Client: The target is bacterial YeeF: MGWSFPKGGGEINGRNYSQHALERMAPDTPEVKATLTSRAIKKAEKLGYKPQIKEFSDFIKKYVDPRNIPPSVIEDAIMNTKKTPGNRSGTYVHETKDVKVIINEAGDVITVIPK

The starting nanobody is: QVQLQESGGGLVQPGGSLRLSCAASGFTFSIYFMYWVRQAPEKGLEWVSTITASGGIAYYKDSVKGRFTVSRDNAKNTLYLQMNSLKPEDAAQYYCARENDNEFSYNGFAYRGQGTQVTVSS

The two are predicted to dock like this:
């Protein structure tokens, strides 16, 4: 079964996810890593990083970080914990022992942080 | 239809070198990022290297950095992998693969060739 992480984010079971969230949730497979590496290289170029400097290599390594987090883990966090205010106005946090999920007021998943 | 054909594999001793080639046809080669991936017996696929469409930027798995060099000749629709200082752990079937345009399939690396075998033994 494949994983979809379109630019601009996507919808899973009626819930919107940011591109960043989908990239973090992705399975750690060779094709996912290759795709994320290509995205990271394109983004590093737009940021002005030259391929010979450490900042380029560090950016690629930080960006390519698939954590294999199923959508059911995200839904369980949202549905089975009380939300608390996030660091930014209009964001909220749902936290379990396994994951911290950041949502906006509409319930869209903005960021996923595995614990 | 996308066609990729690898060649240049063989048997080498530890410390030896090989140059792999990948002939591409059926698509506009020069606008796609290309990959090298490999598979050892009873192991999954492993990403080895990525090269940009122009060939201007190459990125490598840490364990091959400094020993392997990916390059491409867009006029000849050909991708290359120069492998130096080969180690027994580099022995594998090597595949070239084309990037997937933000879509992916269940079976992974839908755009790859049939591979070429690299064997490293004394």
């Amino acid at each position: 079964m494949g994983w979809s992480f379109p630019k601009g984010g996507g919808e899973i079971n009626g819930r919107n996810y940011s591109q960043h969230a989908l990239e973090r949730m992705a399975p750690d497979t060779p094709e996912v890593k290759a795709t994320l590496t290509s995205r990271a290289i394109k983004k590093a170029e737009k940021l002005g990083y030259k391929p010979q400097i450490k900042e380029f290599s560090d950016f690629i390594k930080k960006y390519v970080d698939p954590r294999n987090i199923p959508p059911s883990v995200i839904e369980d966090a949202i549905m089975n914990t009380k939300k608390t205010p996030g660091n930014r106005s209009g964001t909220y946090v749902h936290e379990t022992k396994d994951v911290k999920v950041i949502i906006n007021e509409a319930g869209d998943v903005i960021t996923v942080i595995p614990k | 239809q996308v066609q990729l054909q690898e060649s240049g594999g063989g048997l080498v001793q530890p410390g030896g070198s090989l140059r792999l080639s990948c002939a591409a046809s059926g698509f506009t080669f020069s606008i796609y990022f290309m990959y090298w991936v490999r598979q050892a017996p009873e192991k999954g696929l492993e990403w080895v290297s990525t090269i940009t469409a122009s060939g201007g930027i190459a990125y490598y798995k840490d364990s091959v950095k400094g020993r392997f060099t990916v390059s491409r000749d867009n006029a000849k629709n050909t991708l290359y992998l120069q492998m130096n200082s080969l180690k027994p752990e580099d022995a594998a079937q090597y595949y070239c693969a084309r990037e997937n345009d933000n879509e992916f399939s269940y079976n992974g690396f839908a755009y790859r060739g049939q591979g070429t075998q690299v064997t490293v033994s004394s």

Consultant: All structures and binding effects here are predicted by computation, not measured.

Client: Numbering each chain sequentially, what happens with binder mutations Y106R and A110G? Tyr106 grazes target Met1 and Gly2, and Ala110 has no lasting contact.

Consultant: The pair is predicted to destabilize the complex greatly. No reliable binding arrangement emerges, so the cause is unclear. The start remains the reference, our best design so far.

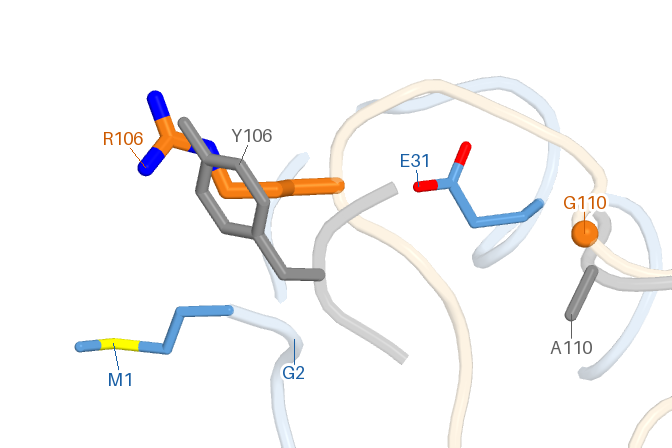
Y106R and A110G near target Met1, Gly2 and Glu31, with old side chains gray, new ones orange and target residues blue. Dashes in these pictures mark polar contacts in a single prediction; the text goes by what most predictions agree on, which may be fewer bonds.

Client: What about A110N alone, at that noncontacting position?

Consultant: It is predicted to weaken binding. The binder's placement is uncertain, leaving no contacts to explain why.

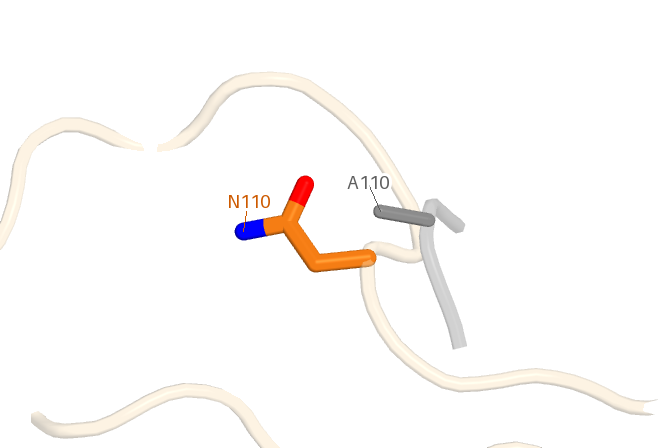
A110N, with no target residue close enough to draw.

Client: And F104N with G108A? Phe104 brushes target Trp3, Ser4 and Phe5, while Gly108 just reaches target Glu31.

Consultant: A large predicted gain makes this the reference. Asn104 rests against target Phe5, and its backbone hydrogen-bonds to Ser4 and Phe5. Ala108 meets target Glu31 and Ala34, with a backbone hydrogen bond to Thr35. Both lie in the binder's CDR3 loop, which may seat better with less bulk at 104 and less flexibility at 108, though their contributions cannot be separated.

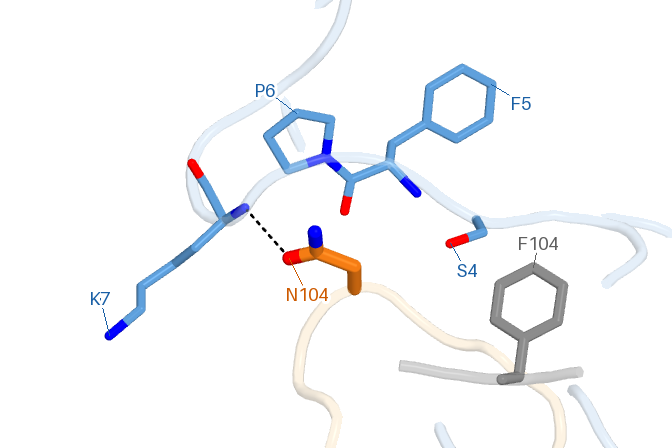
F104N near target Ser4, Phe5, Pro6 and Lys7, with the old binder overlaid on the new pose.

Client: How do I57V and F109L fare? Ile57, in CDR2, contacts target Ile41, Glu45, Pro51 and Phe56. Phe109, in CDR3, covers target Pro30, Glu31 and Ala34.

Consultant: They are predicted to be very damaging. Val57 keeps only target Pro51 and Phe56, and Leu109 only Glu31. Both remain hydrophobic but are probably too small to span their patches.

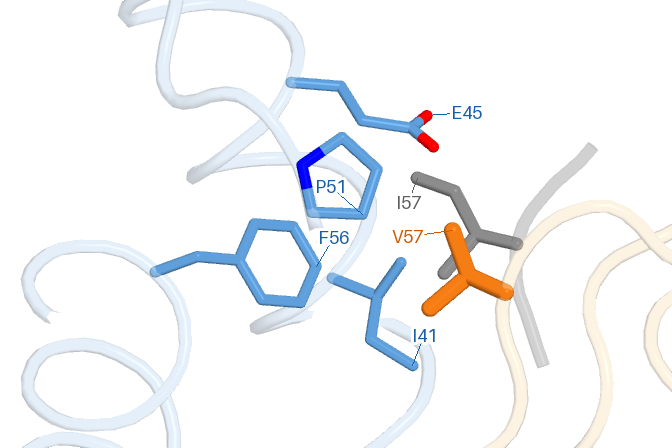
I57V beside target Ile41, Glu45, Pro51 and Phe56.

Client: Suppose F109N replaces that ring, alongside S105H? Ser105 lightly touches target Trp3, Ser4, Thr35 and Arg39.

Consultant: Binding is predicted to weaken sharply. Neither new residue holds a contact, and binder Tyr35 loses its hydrogen bond to target Ser38. A small polar amide is probably a poor substitute for the ring.

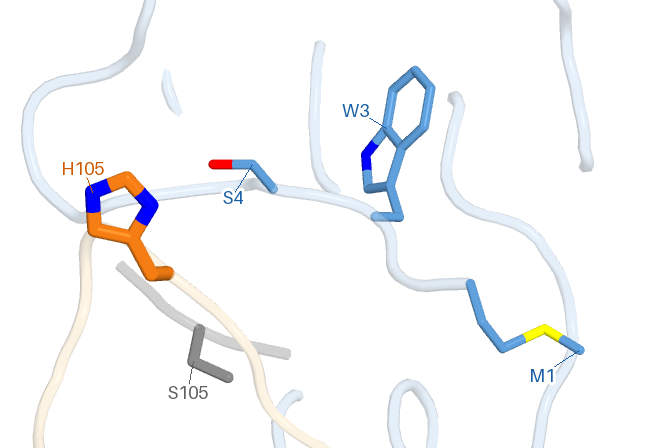
S105H near target Met1, Trp3 and Ser4.

Client: What of Y106F and N107D? Tyr106 now lies against target Trp3, Glu23, Ala26, Val32, Leu36 and Arg39, hydrogen-bonding to Arg39 and, through its backbone, to Trp3 and Thr35. Asn107 skims target Glu31 and Thr35.

Consultant: The predicted loss is large. Phe106 touches only target Gly2, Asp107 has no stable partner, and binder Asn104 loses its backbone hydrogen bonds. Removing the hydroxyl or placing an acid near target Glu31 may upset this loop arrangement.

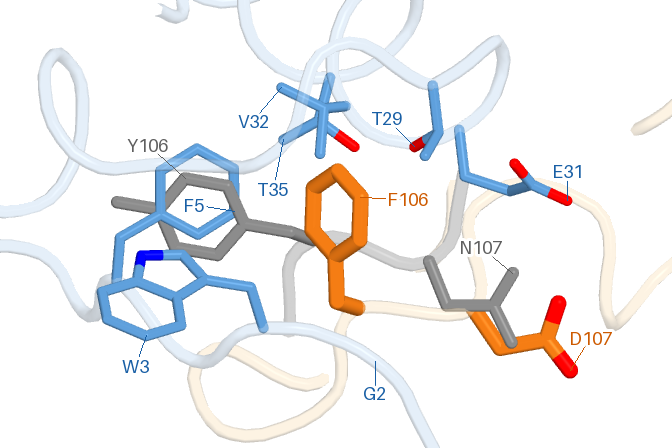
Y106F and N107D with target Gly2, Trp3, Glu31 and Thr35.

Client: And T52S with I57Y, both in CDR2? Thr52 grazes target Ile41 and Glu45, part of the patch under binder Ile57.

Consultant: This design is predicted to stabilize the complex and becomes the reference. Ser52 behaves much like threonine. Tyr57 keeps the patch and adds a hydrogen bond to the backbone of target Tyr49, a plausible but unisolated source of the gain. Elsewhere, binder Trp47 gains target Pro30 and Lys33, while binder Asn104 releases target Ser4 and Phe5.

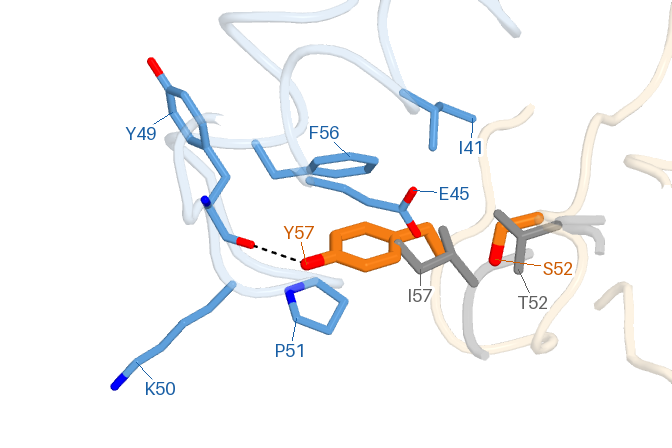
I57Y and T52S among target Ile41, Glu45, Tyr49, Pro51 and Phe56.

Client: What if Y57I removes that tyrosine while F109E replaces the ring on target Pro30, Glu31 and Ala34?

Consultant: That is predicted to be highly damaging. Ile57 retains the packing without the hydrogen bond, and Glu109 makes no lasting contact. Its charge probably suits neither the nonpolar surface nor target Glu31.

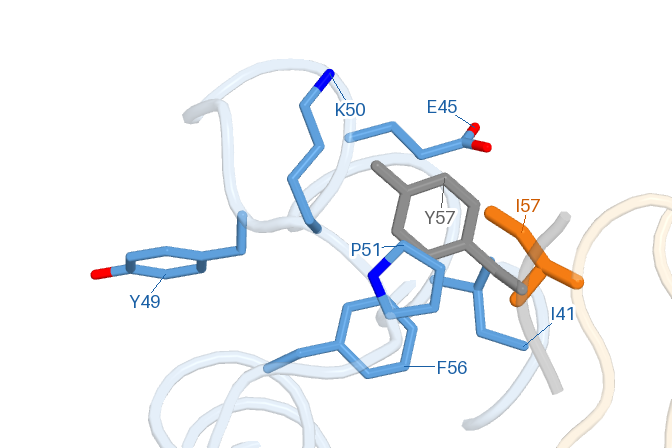
Y57I beside target Ile41, Glu45, Tyr49 and Phe56.

Client: How about F33W in CDR1? Phe33 sits against target Ser38, Ile41 and Lys42.

Consultant: This single mutation is predicted to weaken binding greatly. There is no dependable bound structure, but tryptophan may be too bulky for this spot on the target helix.

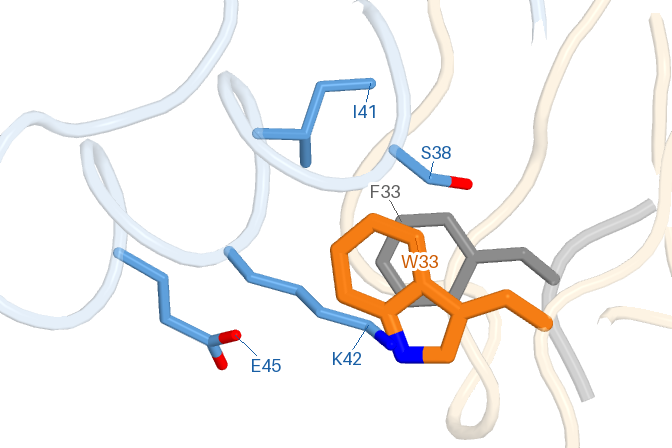
F33W near target Ser38, Ile41, Lys42 and Glu45.

Client: And F33E at the same spot, with S52Y? Ser52 only brushes target Ile41 and Glu45.

Consultant: They bring a large predicted loss, with no trustworthy placement. Glutamate may forfeit the ring's packing, or tyrosine may crowd the helix.

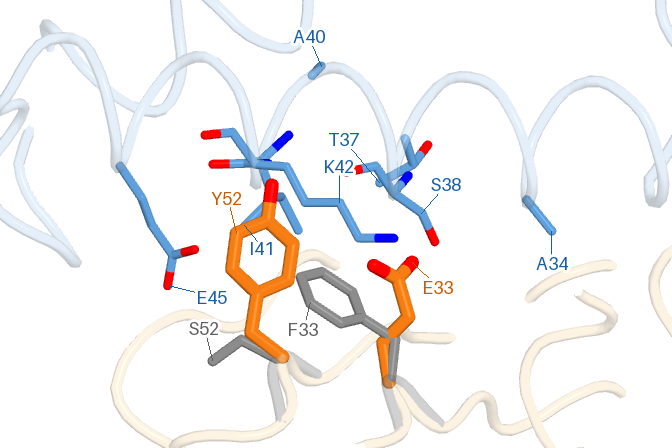
F33E and S52Y overlaid on the earlier pose, near target Ser38, Ile41, Lys42 and Glu45.

Client: What about Y57K and F109V, replacing the rings at target Pro51 and Pro30, respectively?

Consultant: They are predicted to destabilize the complex severely. The new contacts are uncertain, but a flexible charged chain and a short branched one probably cannot cover what the rings do.

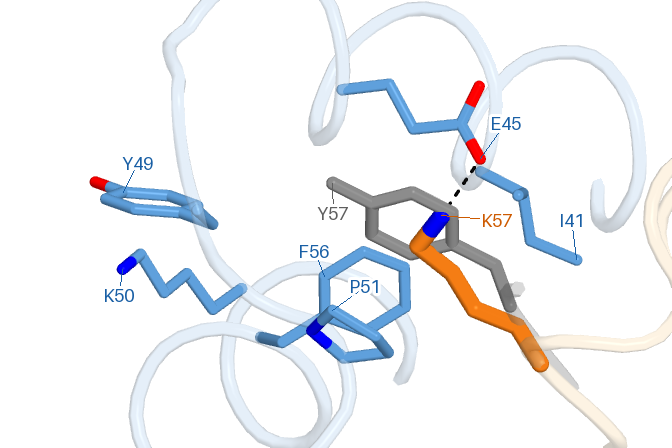
Y57K near target Ile41, Glu45, Tyr49 and Pro51.

Client: And S52A with F109Y? One removes a hydroxyl near target Ile41, and the other adds one to the ring on target Ala34.

Consultant: The pair is predicted to be very damaging, and no clear binding mode emerges. There may be no room for a hydroxyl at 109, though Ala52 could also be responsible.

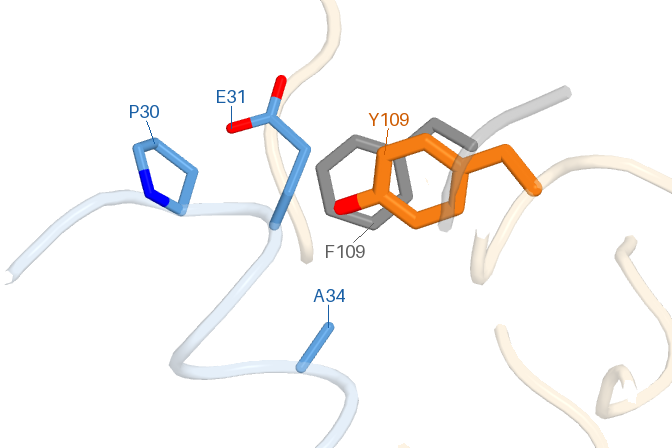
F109Y beside target Pro30, Glu31 and Ala34.

Client: How does Y57I do with A108K? Tyr57 bonds to target Tyr49, and Ala108 rests on target Glu31.

Consultant: Binding is predicted to weaken markedly. Both positions keep their packing partners, but the Tyr49 bond disappears, as does binder Thr50's contact with target Ile41. Lys108 forms no salt bridge with Glu31, so it may add bulk without compensation.

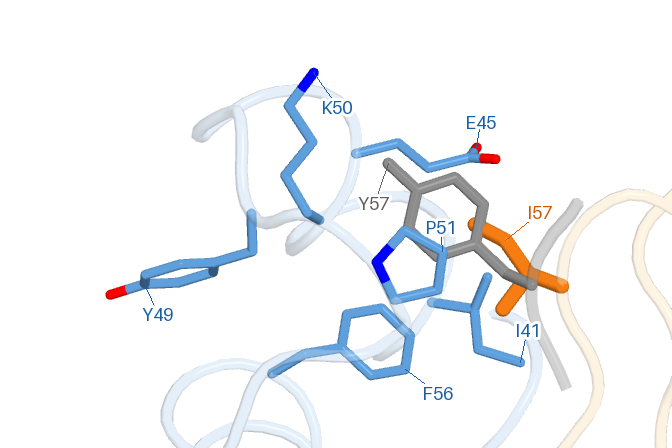
Y57I among target Glu45, Tyr49, Pro51 and Phe56.

Client: What of E103K and F109R? Glu103, in CDR3, forms salt bridges with target Lys7 and Arg39, while Phe109 covers the target's Pro30 patch.

Consultant: The result is a predicted loss. Lys103 merely skims target Pro6 and Lys7, and Arg109 finds no steady partner. Both the charge reversal and the missing ring could contribute.

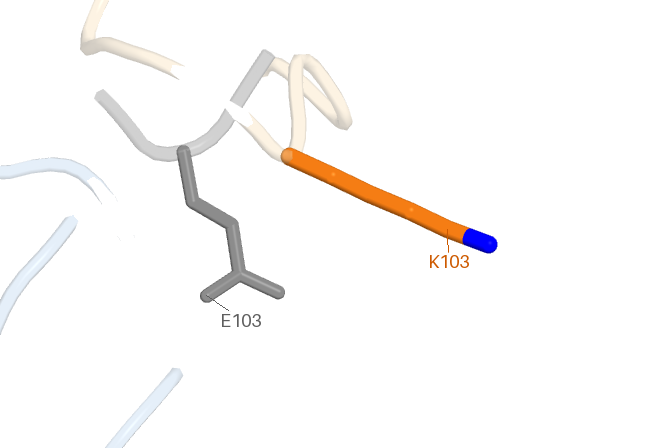
E103K, with the old binder overlaid on the new pose and no target residue close enough to draw.

Client: And F109Q on that patch, with Y59N? Tyr59, in CDR2, contacts target Thr37 and Ile60.

Consultant: They are predicted to destabilize the complex. Asn59 keeps only target Ile60, Gln109 disengages, and binder Tyr35 loses its hydrogen bonds to target Ala34 and Ser38. The amides probably offer too little packing surface.

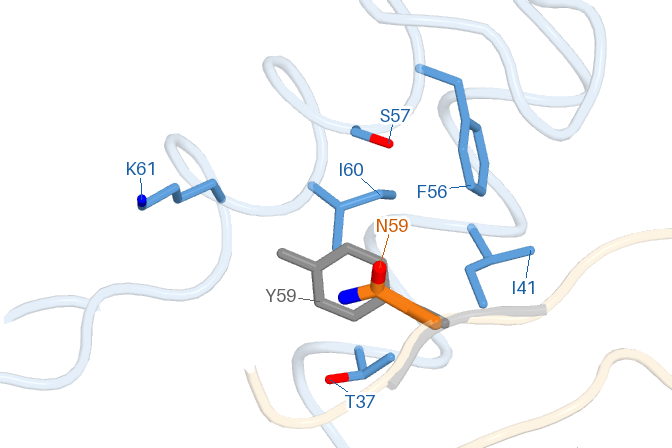
Y59N near target Thr37, Ile41, Ser57 and Ile60.

Client: How about G56S and N104Y? Gly56, in CDR2, grazes target Pro51, and Asn104 now rests on target Pro6.

Consultant: They are predicted to be tolerated, with essentially no change, so the reference stays. Both keep those contacts, although binder Glu103 loses its salt bridge to target Lys7. These positions appear to have spare room in this arrangement.

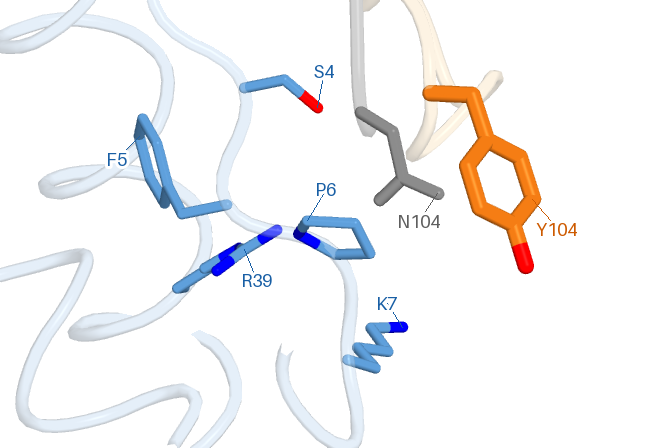
N104Y near target Phe5, Pro6 and Lys7.

Client: And Y106L alone? In this reference, Tyr106 lies against only target Gly2.

Consultant: It is predicted to strengthen binding and is carried forward. Leu106 contacts target Met1 and Gly2. Binder Glu103 and Ser105 gain backbone-to-backbone hydrogen bonds with target Phe5 and Trp3, respectively, though the salt bridge to target Lys7 goes. With tyrosine's earlier network already gone, leucine may let CDR3 align better along the target's N-terminal segment.

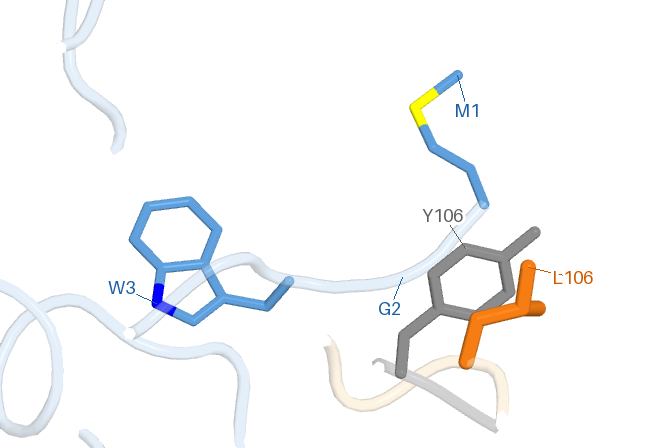
Y106L beside target Met1, Gly2 and Trp3.

Client: What do Y57D and Y59I do? Tyr57 spans the patch including target Glu45, and Tyr59 touches target Thr37, Ser57 and Ile60.

Consultant: They are predicted to be damaging. Asp57 stays on the patch but loses the bond to target Tyr49 and sits close to Glu45, where like charges probably repel. Ile59 contacts target Thr37, Ile41 and Ile60, and its own effect is unclear.

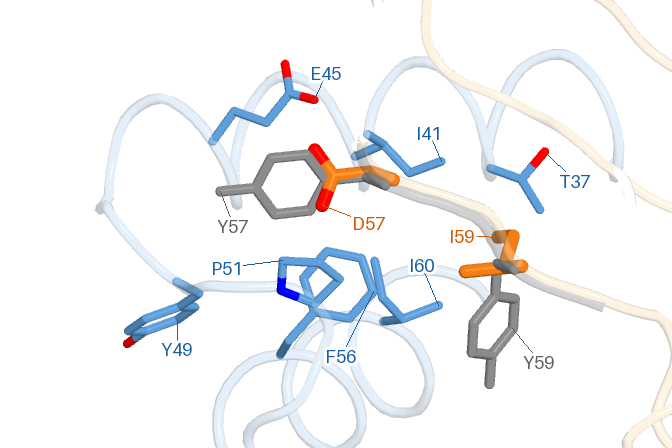
Y57D and Y59I among target Thr37, Ile41, Glu45, Tyr49 and Ile60.

Client: And Y57H with F109T, changing the partners of target Tyr49 and Pro30?

Consultant: The predicted loss is large. His57 preserves the packing and the Tyr49 bond and adds a hydrogen bond to target Glu45, whereas Thr109 holds no contact. That suggests losing Phe109 is the main cost.

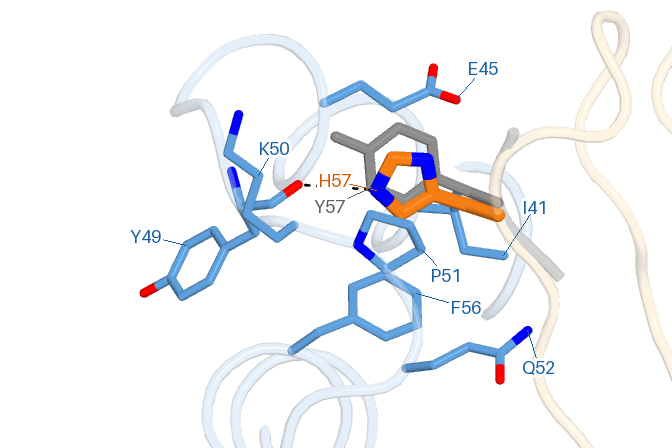
Y57H near target Ile41, Glu45, Tyr49 and Pro51.

Client: Which design is best overall?

Consultant: The one carrying T52S, I57Y, F104N, Y106L and G108A, a large predicted gain over the start: QVQLQESGGGLVQPGGSLRLSCAASGFTFSIYFMYWVRQAPEKGLEWVSTISASGGYAYYKDSVKGRFTVSRDNAKNTLYLQMNSLKPEDAAQYYCARENDNENSLNAFAYRGQGTQVTVSS

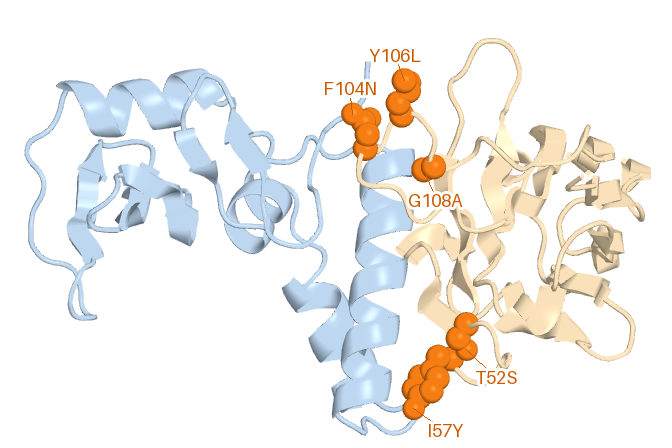
The final complex, with the target pale blue, the binder pale orange and side chains that differ from the start as orange spheres.

Client: What does this target want from a binder?

Consultant: The predictions favor aromatic side chains against its helices. Binder Phe33 covers target Ser38, Ile41 and Lys42, and Phe109 covers target Pro30, Glu31 and Ala34. Binder Tyr57 combines packing with a hydrogen bond to target Tyr49, while Tyr59 lies against target Thr37 and Ile60. Binder Tyr35, Trp47 and Glu99, which pairs with target Lys42, add support but are never varied.

In CDR3, the predictions favor a backbone that hydrogen-bonds along the target's N-terminal segment, with a small alanine at 108 and, in this setting, leucine at 106. Position 104 appears more permissive.

They argue against tryptophan at 33, charge at 57, lysine at 103 or 108, and asparagine at 110. Every design replacing Phe109 is also a predicted loss, although each carries a second mutation. Of these warnings, only those at 33 and 110 rest on single mutations.